The target is the UPF0235 protein PsAD26_00092 from Pseudovibrio: MAEQERPWKLQADGILITVRLTPRSSKDQVEKIGEQSDSRPLVLARVRAVPEKGAANKAVANLFAKVLSVPKSSAEVIAGSTARIKTLRVYGEPQELQKRLEDHLS

The starting design is a 70-residue minibinder: NALLYYLYLRLDGAEIRAVYRLVFERQNPRQAGSEAAFDAAYHRFMRRMARRDRRERRRRRRRQQQHQQQ

Computed backbone of the complex, before any changes:
């Protein structure tokens, strides 16, 4: 039938990831795929950082850069900066980034 | 060029964006203050840096494979 909708979209020069972030957590972790209330998928992540002054945004970008083995500068929050549901952009080879993300989530 | 790539490898996203904004404004004084022009230039810069980093990573993997075959 339909292929499973993924919480990321491949771009020519990277990947866009939809993330729900829990700040003020006891750990920094990319956990698993979850769903929004409308069944759209998102990646669940948690960071120790507080939600203020962009600290959580910096922390989640750095976390995904580490998981995806790219420099910190290649990851940034481009939407949802004040919301728990965020769009993260990661520059790099899209198929390699997807494989690394899938491997981590499996 | 070489300095910007070095900074790209060491800084976080907010830091490299701030550095690149200064470079962009110096090189494009008529477009200073245009967020659209900056965003387009920044995206192109980041694509260049990511492509260079991928090439460097591939070179390192090839060297590692050669050593493992010895």

The site centres on target Pro71 and the helical residues Lys72, Ser73 and Ser74. Around them lie Lys58, Asp13, the strand residues Glu76 and Tyr91, and a charged stretch from Glu93 to Arg100. The binder meets this surface with three helices and the loop between the first two.

All structures and changes in binding described here are computed, not measured. Each variant is made from, and compared with, the best design so far, called the reference.

## Variant 1: G13R and I16F

Both mutations lie in binder helix 2, where Gly13 grazes target Lys72, Ser73 and Ala75, and Ile16 rests against Ser73. The variant shows far poorer predicted binding and is dropped. It cannot be placed on the target with confidence. Two larger side chains may crowd this close approach, but their effects cannot be separated.

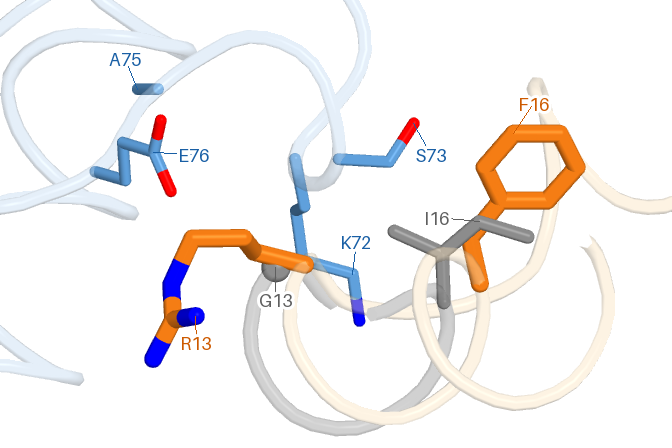
G13R and I16F by target Lys72, Ser73, Ala75 and Glu76, with old side chains gray, new ones orange and target residues blue. The close-ups each come from a single predicted structure, whose polar contacts are dashed; the text goes by what most predictions agree on, which may be fewer bonds.

## Variant 2: Y8I

Binder Tyr8, in helix 1, lies against target Pro71 and Ser73 and hydrogen-bonds to Ser73 and Ser74. With Y8I, predicted affinity is diminished versus the reference. Isoleucine keeps the Pro71 contact and the backbone hydrogen bond to Ser73, but loses the Ser73 packing and the Ser74 bond. Tyrosine stays, and probably suits this partly polar patch because it offers both a ring and a hydroxyl.

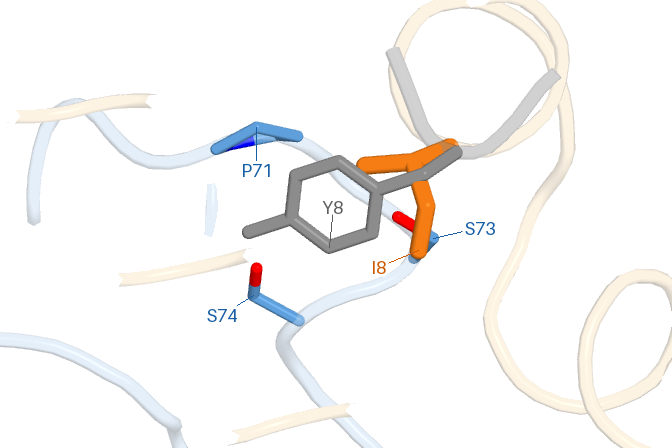
Y8I beside target Pro71, Ser73 and Ser74.

## Variant 3: R17Y and R57S

Binder Arg17, in helix 2, forms a salt bridge with target Glu76. Binder Arg57, in helix 3, hydrogen-bonds to the target's Ser69 backbone and sits near its Arg100. Set against the reference, the variant's modelled binding is far inferior, and both arginines stay. No reliable complex emerges. Losing the salt bridge is a plausible cause, though R57S may contribute.

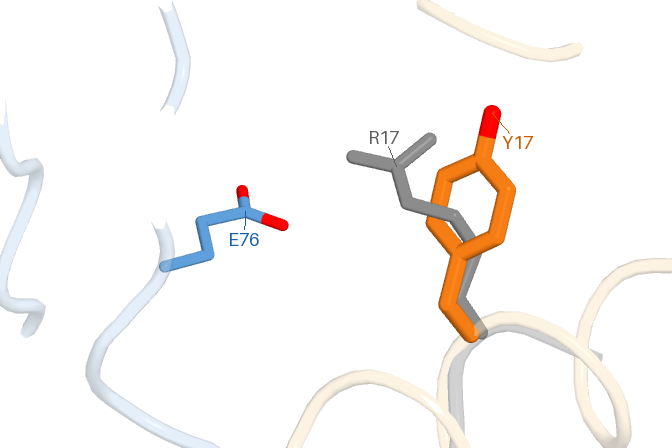
R17Y near target Glu76, with the variant laid onto the reference's pose.

## Variant 4: D12S

Asp12, in the binder's first loop, contacts target Lys58 and Lys72, forming a salt bridge with Lys58. The D12S variant shows poorer predicted binding and is set aside. Serine still touches Lys58, and binder Glu15 takes up a salt bridge with that lysine. This apparently does not make up for the charge lost at position 12.

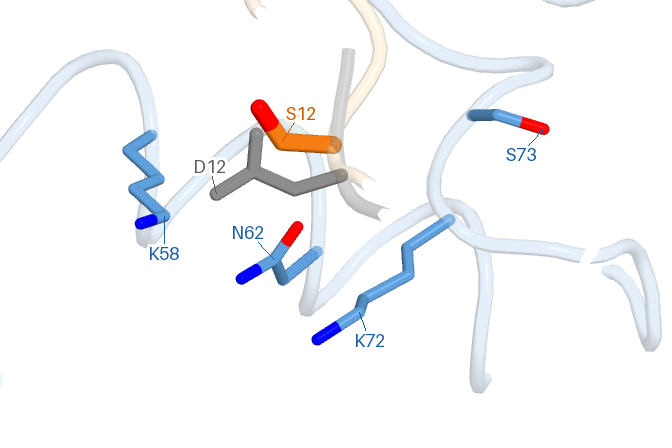
D12S among target Lys58, Asn62, Lys72 and Ser73.

## Variant 5: L9W and R51Y

Binder Leu9, in helix 1, only brushes target Pro71, while binder Arg51, in helix 3, has no consistent partner. Computed affinity falls below that of the reference, so neither mutation is kept. Tryptophan settles against Pro71, and the new tyrosine makes no lasting target contact. These contacts do not explain the decline.

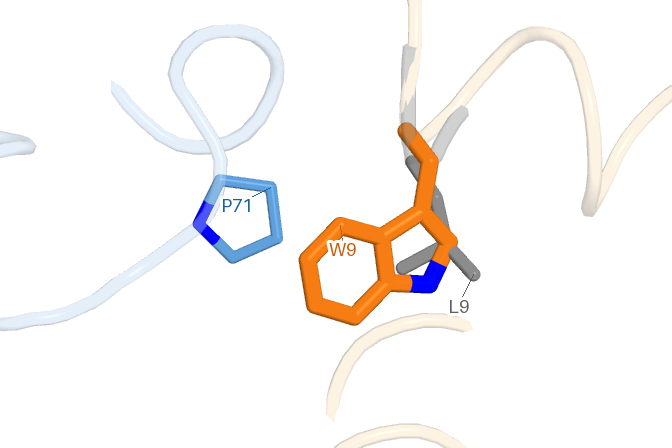
L9W beside target Pro71.

## Variant 6: D12A

This mutation removes the carboxylate of binder Asp12 from beside target Lys58 and Lys72. Compared with the reference, binding is predicted to be far inferior, and aspartate stays. Alanine merely skims target Lys58, Asn62, Lys72 and Ser73. The loss exceeds that with serine, suggesting that polarity helps here even without a charge.

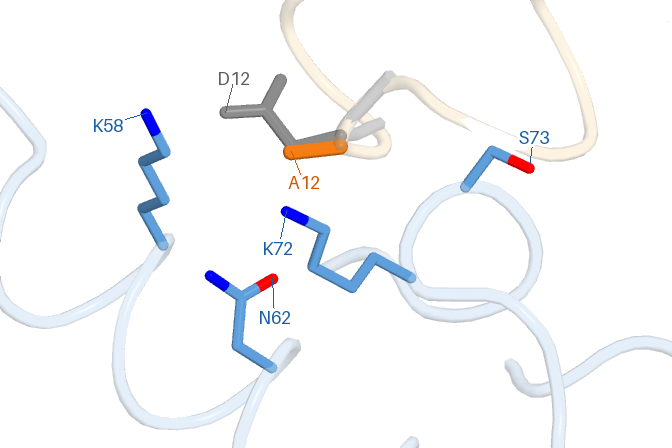
D12A among target Lys58, Asn62, Lys72 and Ser73.

## Variant 7: R47K and R54I

In binder helix 3, Arg47 forms a salt bridge with target Asp13, and Arg54 leans on target Glu93. The variant shows essentially unchanged predicted binding and is not adopted. Lysine touches target Asp13 and Tyr91 without the salt bridge, while isoleucine meets Gly92 and Glu93. Either both positions are tolerant or a gain offsets a loss.

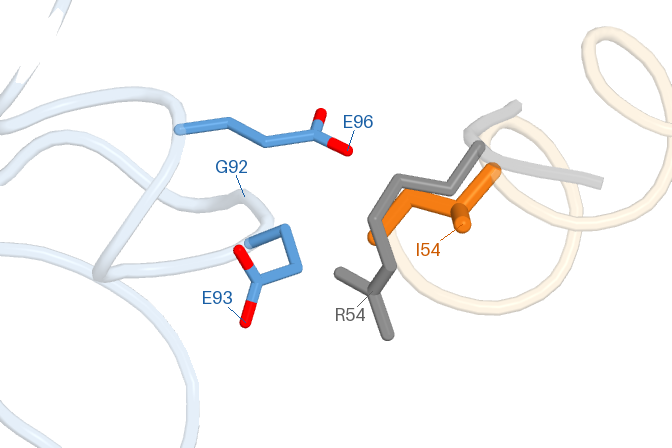
R54I near target Gly92, Glu93 and Glu96.

## Variant 8: I16L

Binder Ile16 sits against target Ser73 from helix 2. With I16L, predicted affinity improves, and this variant becomes the reference. Leucine keeps that contact, while binder Tyr8 and Met46 cease to pack against Ser73. No added contact explains the gain. Leucine branches farther from the backbone and generally suits helices better, which may ease the fit.

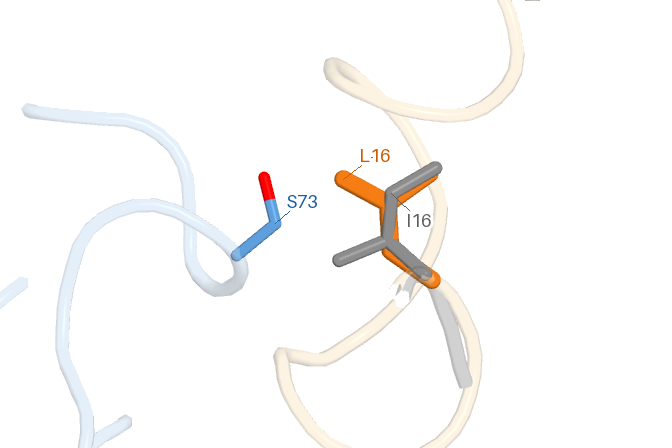
I16L beside target Ser73.

## Variant 9: G13A and N28S

Binder Gly13 lightly touches target Lys72 and Ser73, while Asn28, in a binder loop, has no regular target contact. Set against the reference, the variant's modelled binding is superior, and both mutations are carried forward.

Alanine nestles against target Ser73 and Glu76. Binder Ser28 stays out of contact, and Asp12 loses its packing against target Lys58 but keeps the salt bridge. The added methyl may fill a small gap and steady helix 2, though its effect is not isolated from N28S.

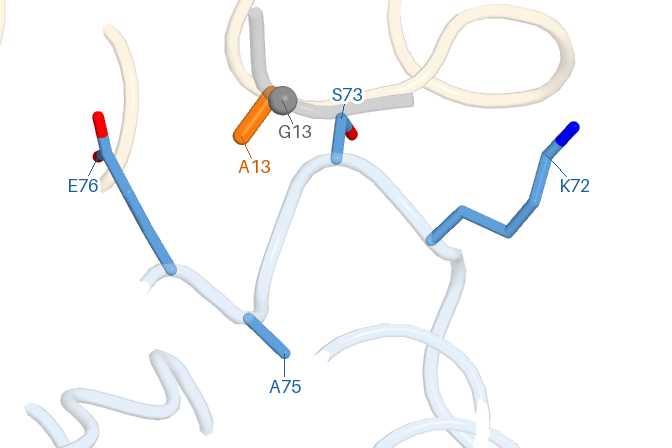
G13A by target Lys72, Ser73, Ala75 and Glu76.

## Variant 10: R10Y and A13R

Binder Arg10, in helix 1, grazes target Lys72, and binder Ala13 sits against target Ser73 and Glu76. The variant shows far poorer predicted binding and is dropped.

Tyrosine finds no stable partner. The new Arg13 forms a salt bridge with Glu76, but binder Arg17 loses its own, and the backbone hydrogen bond between binder Leu11 and target Ser73 disappears. Arginine may be too large for position 13. That also fits variant 1, although neither tests it alone.

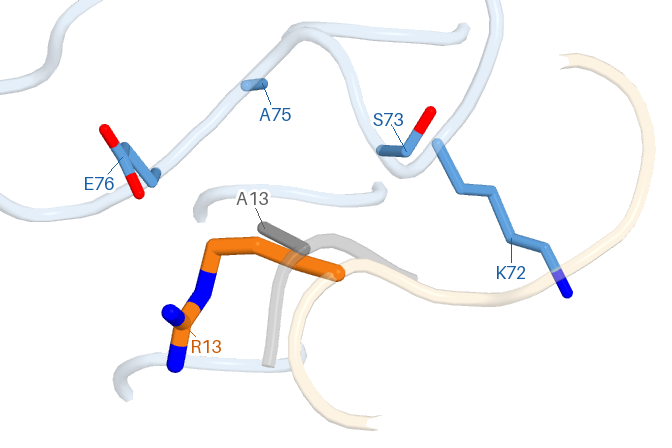
A13R by target Lys72, Ser73, Ala75 and Glu76.

## Variant 11: R10D

R10D reverses the charge of binder Arg10, which only just reaches target Lys72. Predicted affinity is roughly retained, and the reference stands. Aspartate makes the same glancing contact, probably too slight for the opposite charges to matter.

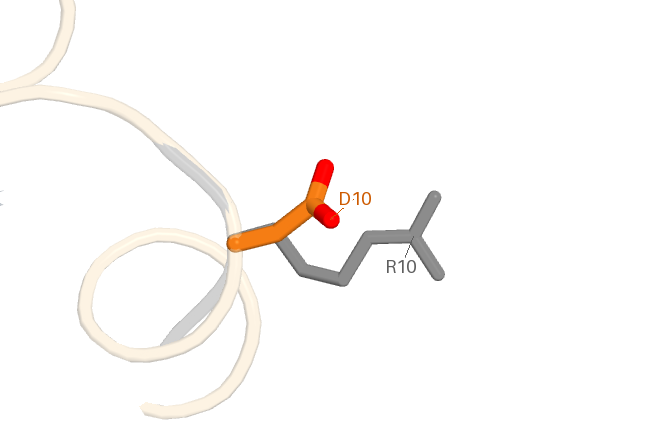
R10D, with no target residue close enough to be drawn.

## Variant 12: Y42H and D53H

In binder helix 3, Tyr42 has no persistent target contact and Asp53 brushes target Pro71. Against the reference, computed binding is superior, so this variant takes its place. His42 remains out of contact, His53 lies against Pro71, and binder Ala50 picks up contact with target Tyr91. A histidine ring plausibly covers proline better than a carboxylate does, but the gain belongs to the pair of mutations.

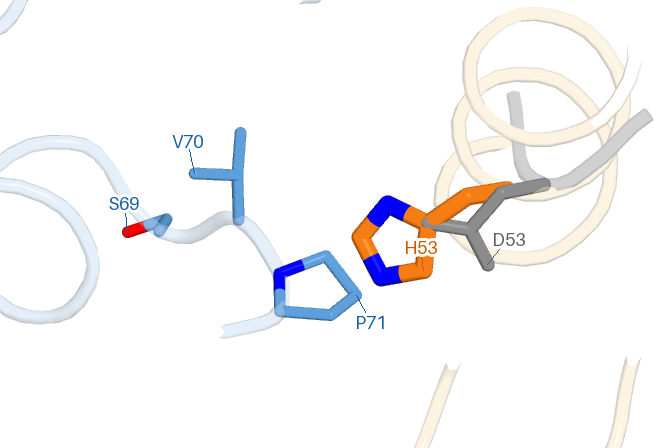
D53H near target Ser69, Val70 and Pro71.

## Variant 13: R17H

Binder Arg17 pairs with target Glu76, despite the like charge of target Arg89 nearby. The R17H variant shows far poorer predicted binding and is rejected.

Histidine makes no steady contact. Binder Ala13 also parts from target Glu76 and Leu16 from Ser73, while binder His43 loses a hydrogen bond to target Asp13. New contacts from binder Tyr8, Leu9 and Glu15 do not compensate. Arginine's reach and charge appear to hold helix 2 in position, consistent with variant 3.

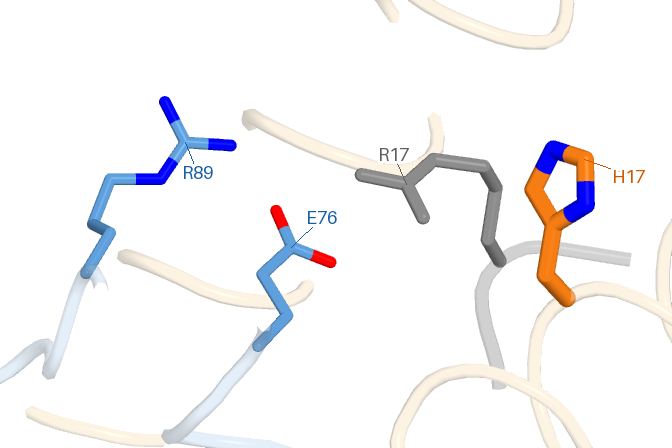
R17H near target Glu76 and Arg89.

## Variant 14: D12P and R57N

Binder Asp12 pairs with target Lys58 and touches Lys72, while binder Arg57 sits near target Arg100. Predicted affinity is greatly diminished versus the reference, and neither mutation is kept. The binding arrangement is uncertain. Proline removes the charge and constrains the loop, making it the likelier cause given the other Asp12 mutations, but R57N is not tested alone.

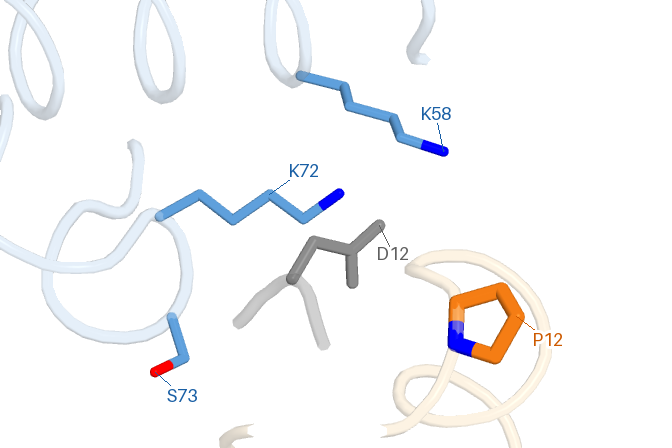
D12P by target Lys58, Lys72 and Ser73, with the variant laid onto the reference's pose.

## Variant 15: D12I

D12I places a branched hydrocarbon where binder Asp12 meets target Lys58 and Lys72. Set against the reference, modelled binding is far inferior, and aspartate is retained. There is no dependable complex to inspect. Isoleucine cannot form the salt bridge, and its bulk probably fits poorly beside the lysines.

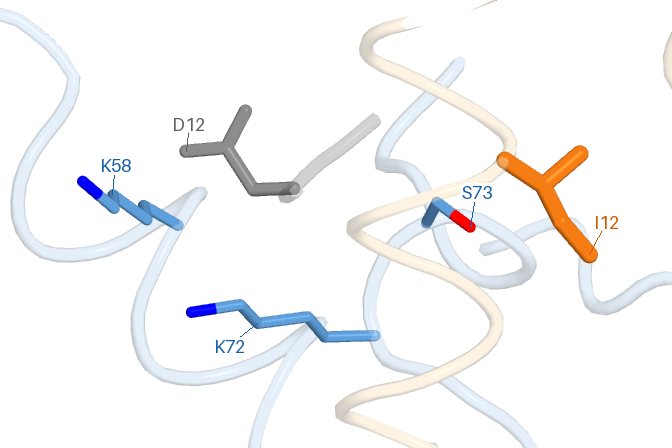
D12I by target Lys58, Lys72 and Ser73, with the variant laid onto the reference's pose.

## Variant 16: R54A

Binder Arg54, in helix 3, now contacts target Glu93 and forms a salt bridge with Glu96. The R54A variant shows about the same predicted binding, and the reference stands. Alanine keeps only the Glu93 contact. The salt bridge seems to add little, in line with the apparent tolerance of isoleucine in variant 7.

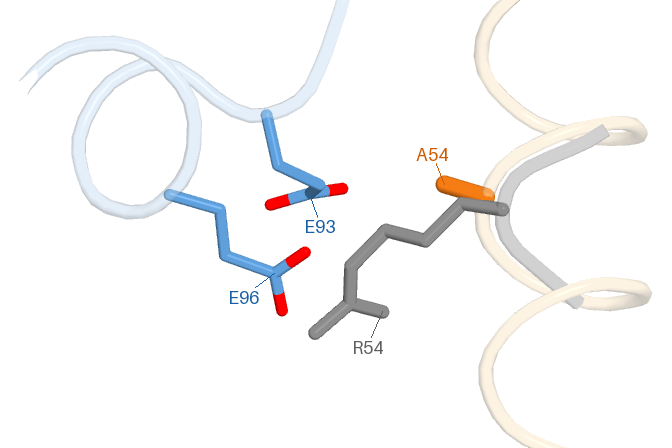
R54A near target Glu93 and Glu96.

## The resulting design

The best design is variant 12, which carries G13A, I16L, N28S, Y42H and D53H. It is predicted to bind far better than the starting design, and its interface is modelled with confidence.

Its sequence is: NALLYYLYLRLDAAELRAVYRLVFERQSPRQAGSEAAFDAAHHRFMRRMARRHRRERRRRRRRQQQHQQQ

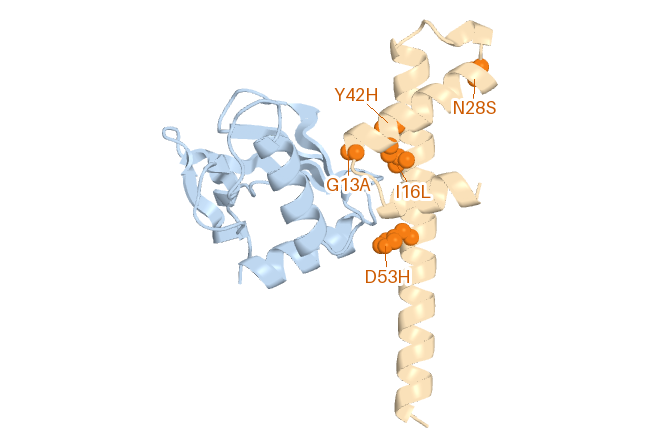
The whole final complex, with the target pale blue, the binder pale orange and side chains that differ from the start as orange spheres.

## What this target wants

The predictions favor a close fit around target Ser73, held between two salt bridges: binder Asp12 to target Lys58, and binder Arg17 to target Glu76. Position 12 calls for a short acidic side chain and position 17 for a long basic one, since every variant replacing either fares worse. Near them, the favored binder has tyrosine at 8 to meet target Pro71 and Ser74, the Leu11 backbone bonded to target Ser73, a small residue at 13 and leucine at 16.

Along binder helix 3, His43, Met46 and Ala50 cover target Tyr91, though none is tested by mutation. Binder His53 against target Pro71 is favored in combination with Y42H. Binder positions 10 and 54, and perhaps 47, appear to allow more freedom.

The predictions argue against neutral, and especially nonpolar, residues at binder position 12, against shortening Arg17, and probably against bulk at 13. They also caution against pursuing a new contact at the expense of the backbone bond to target Ser73 or either flanking salt bridge.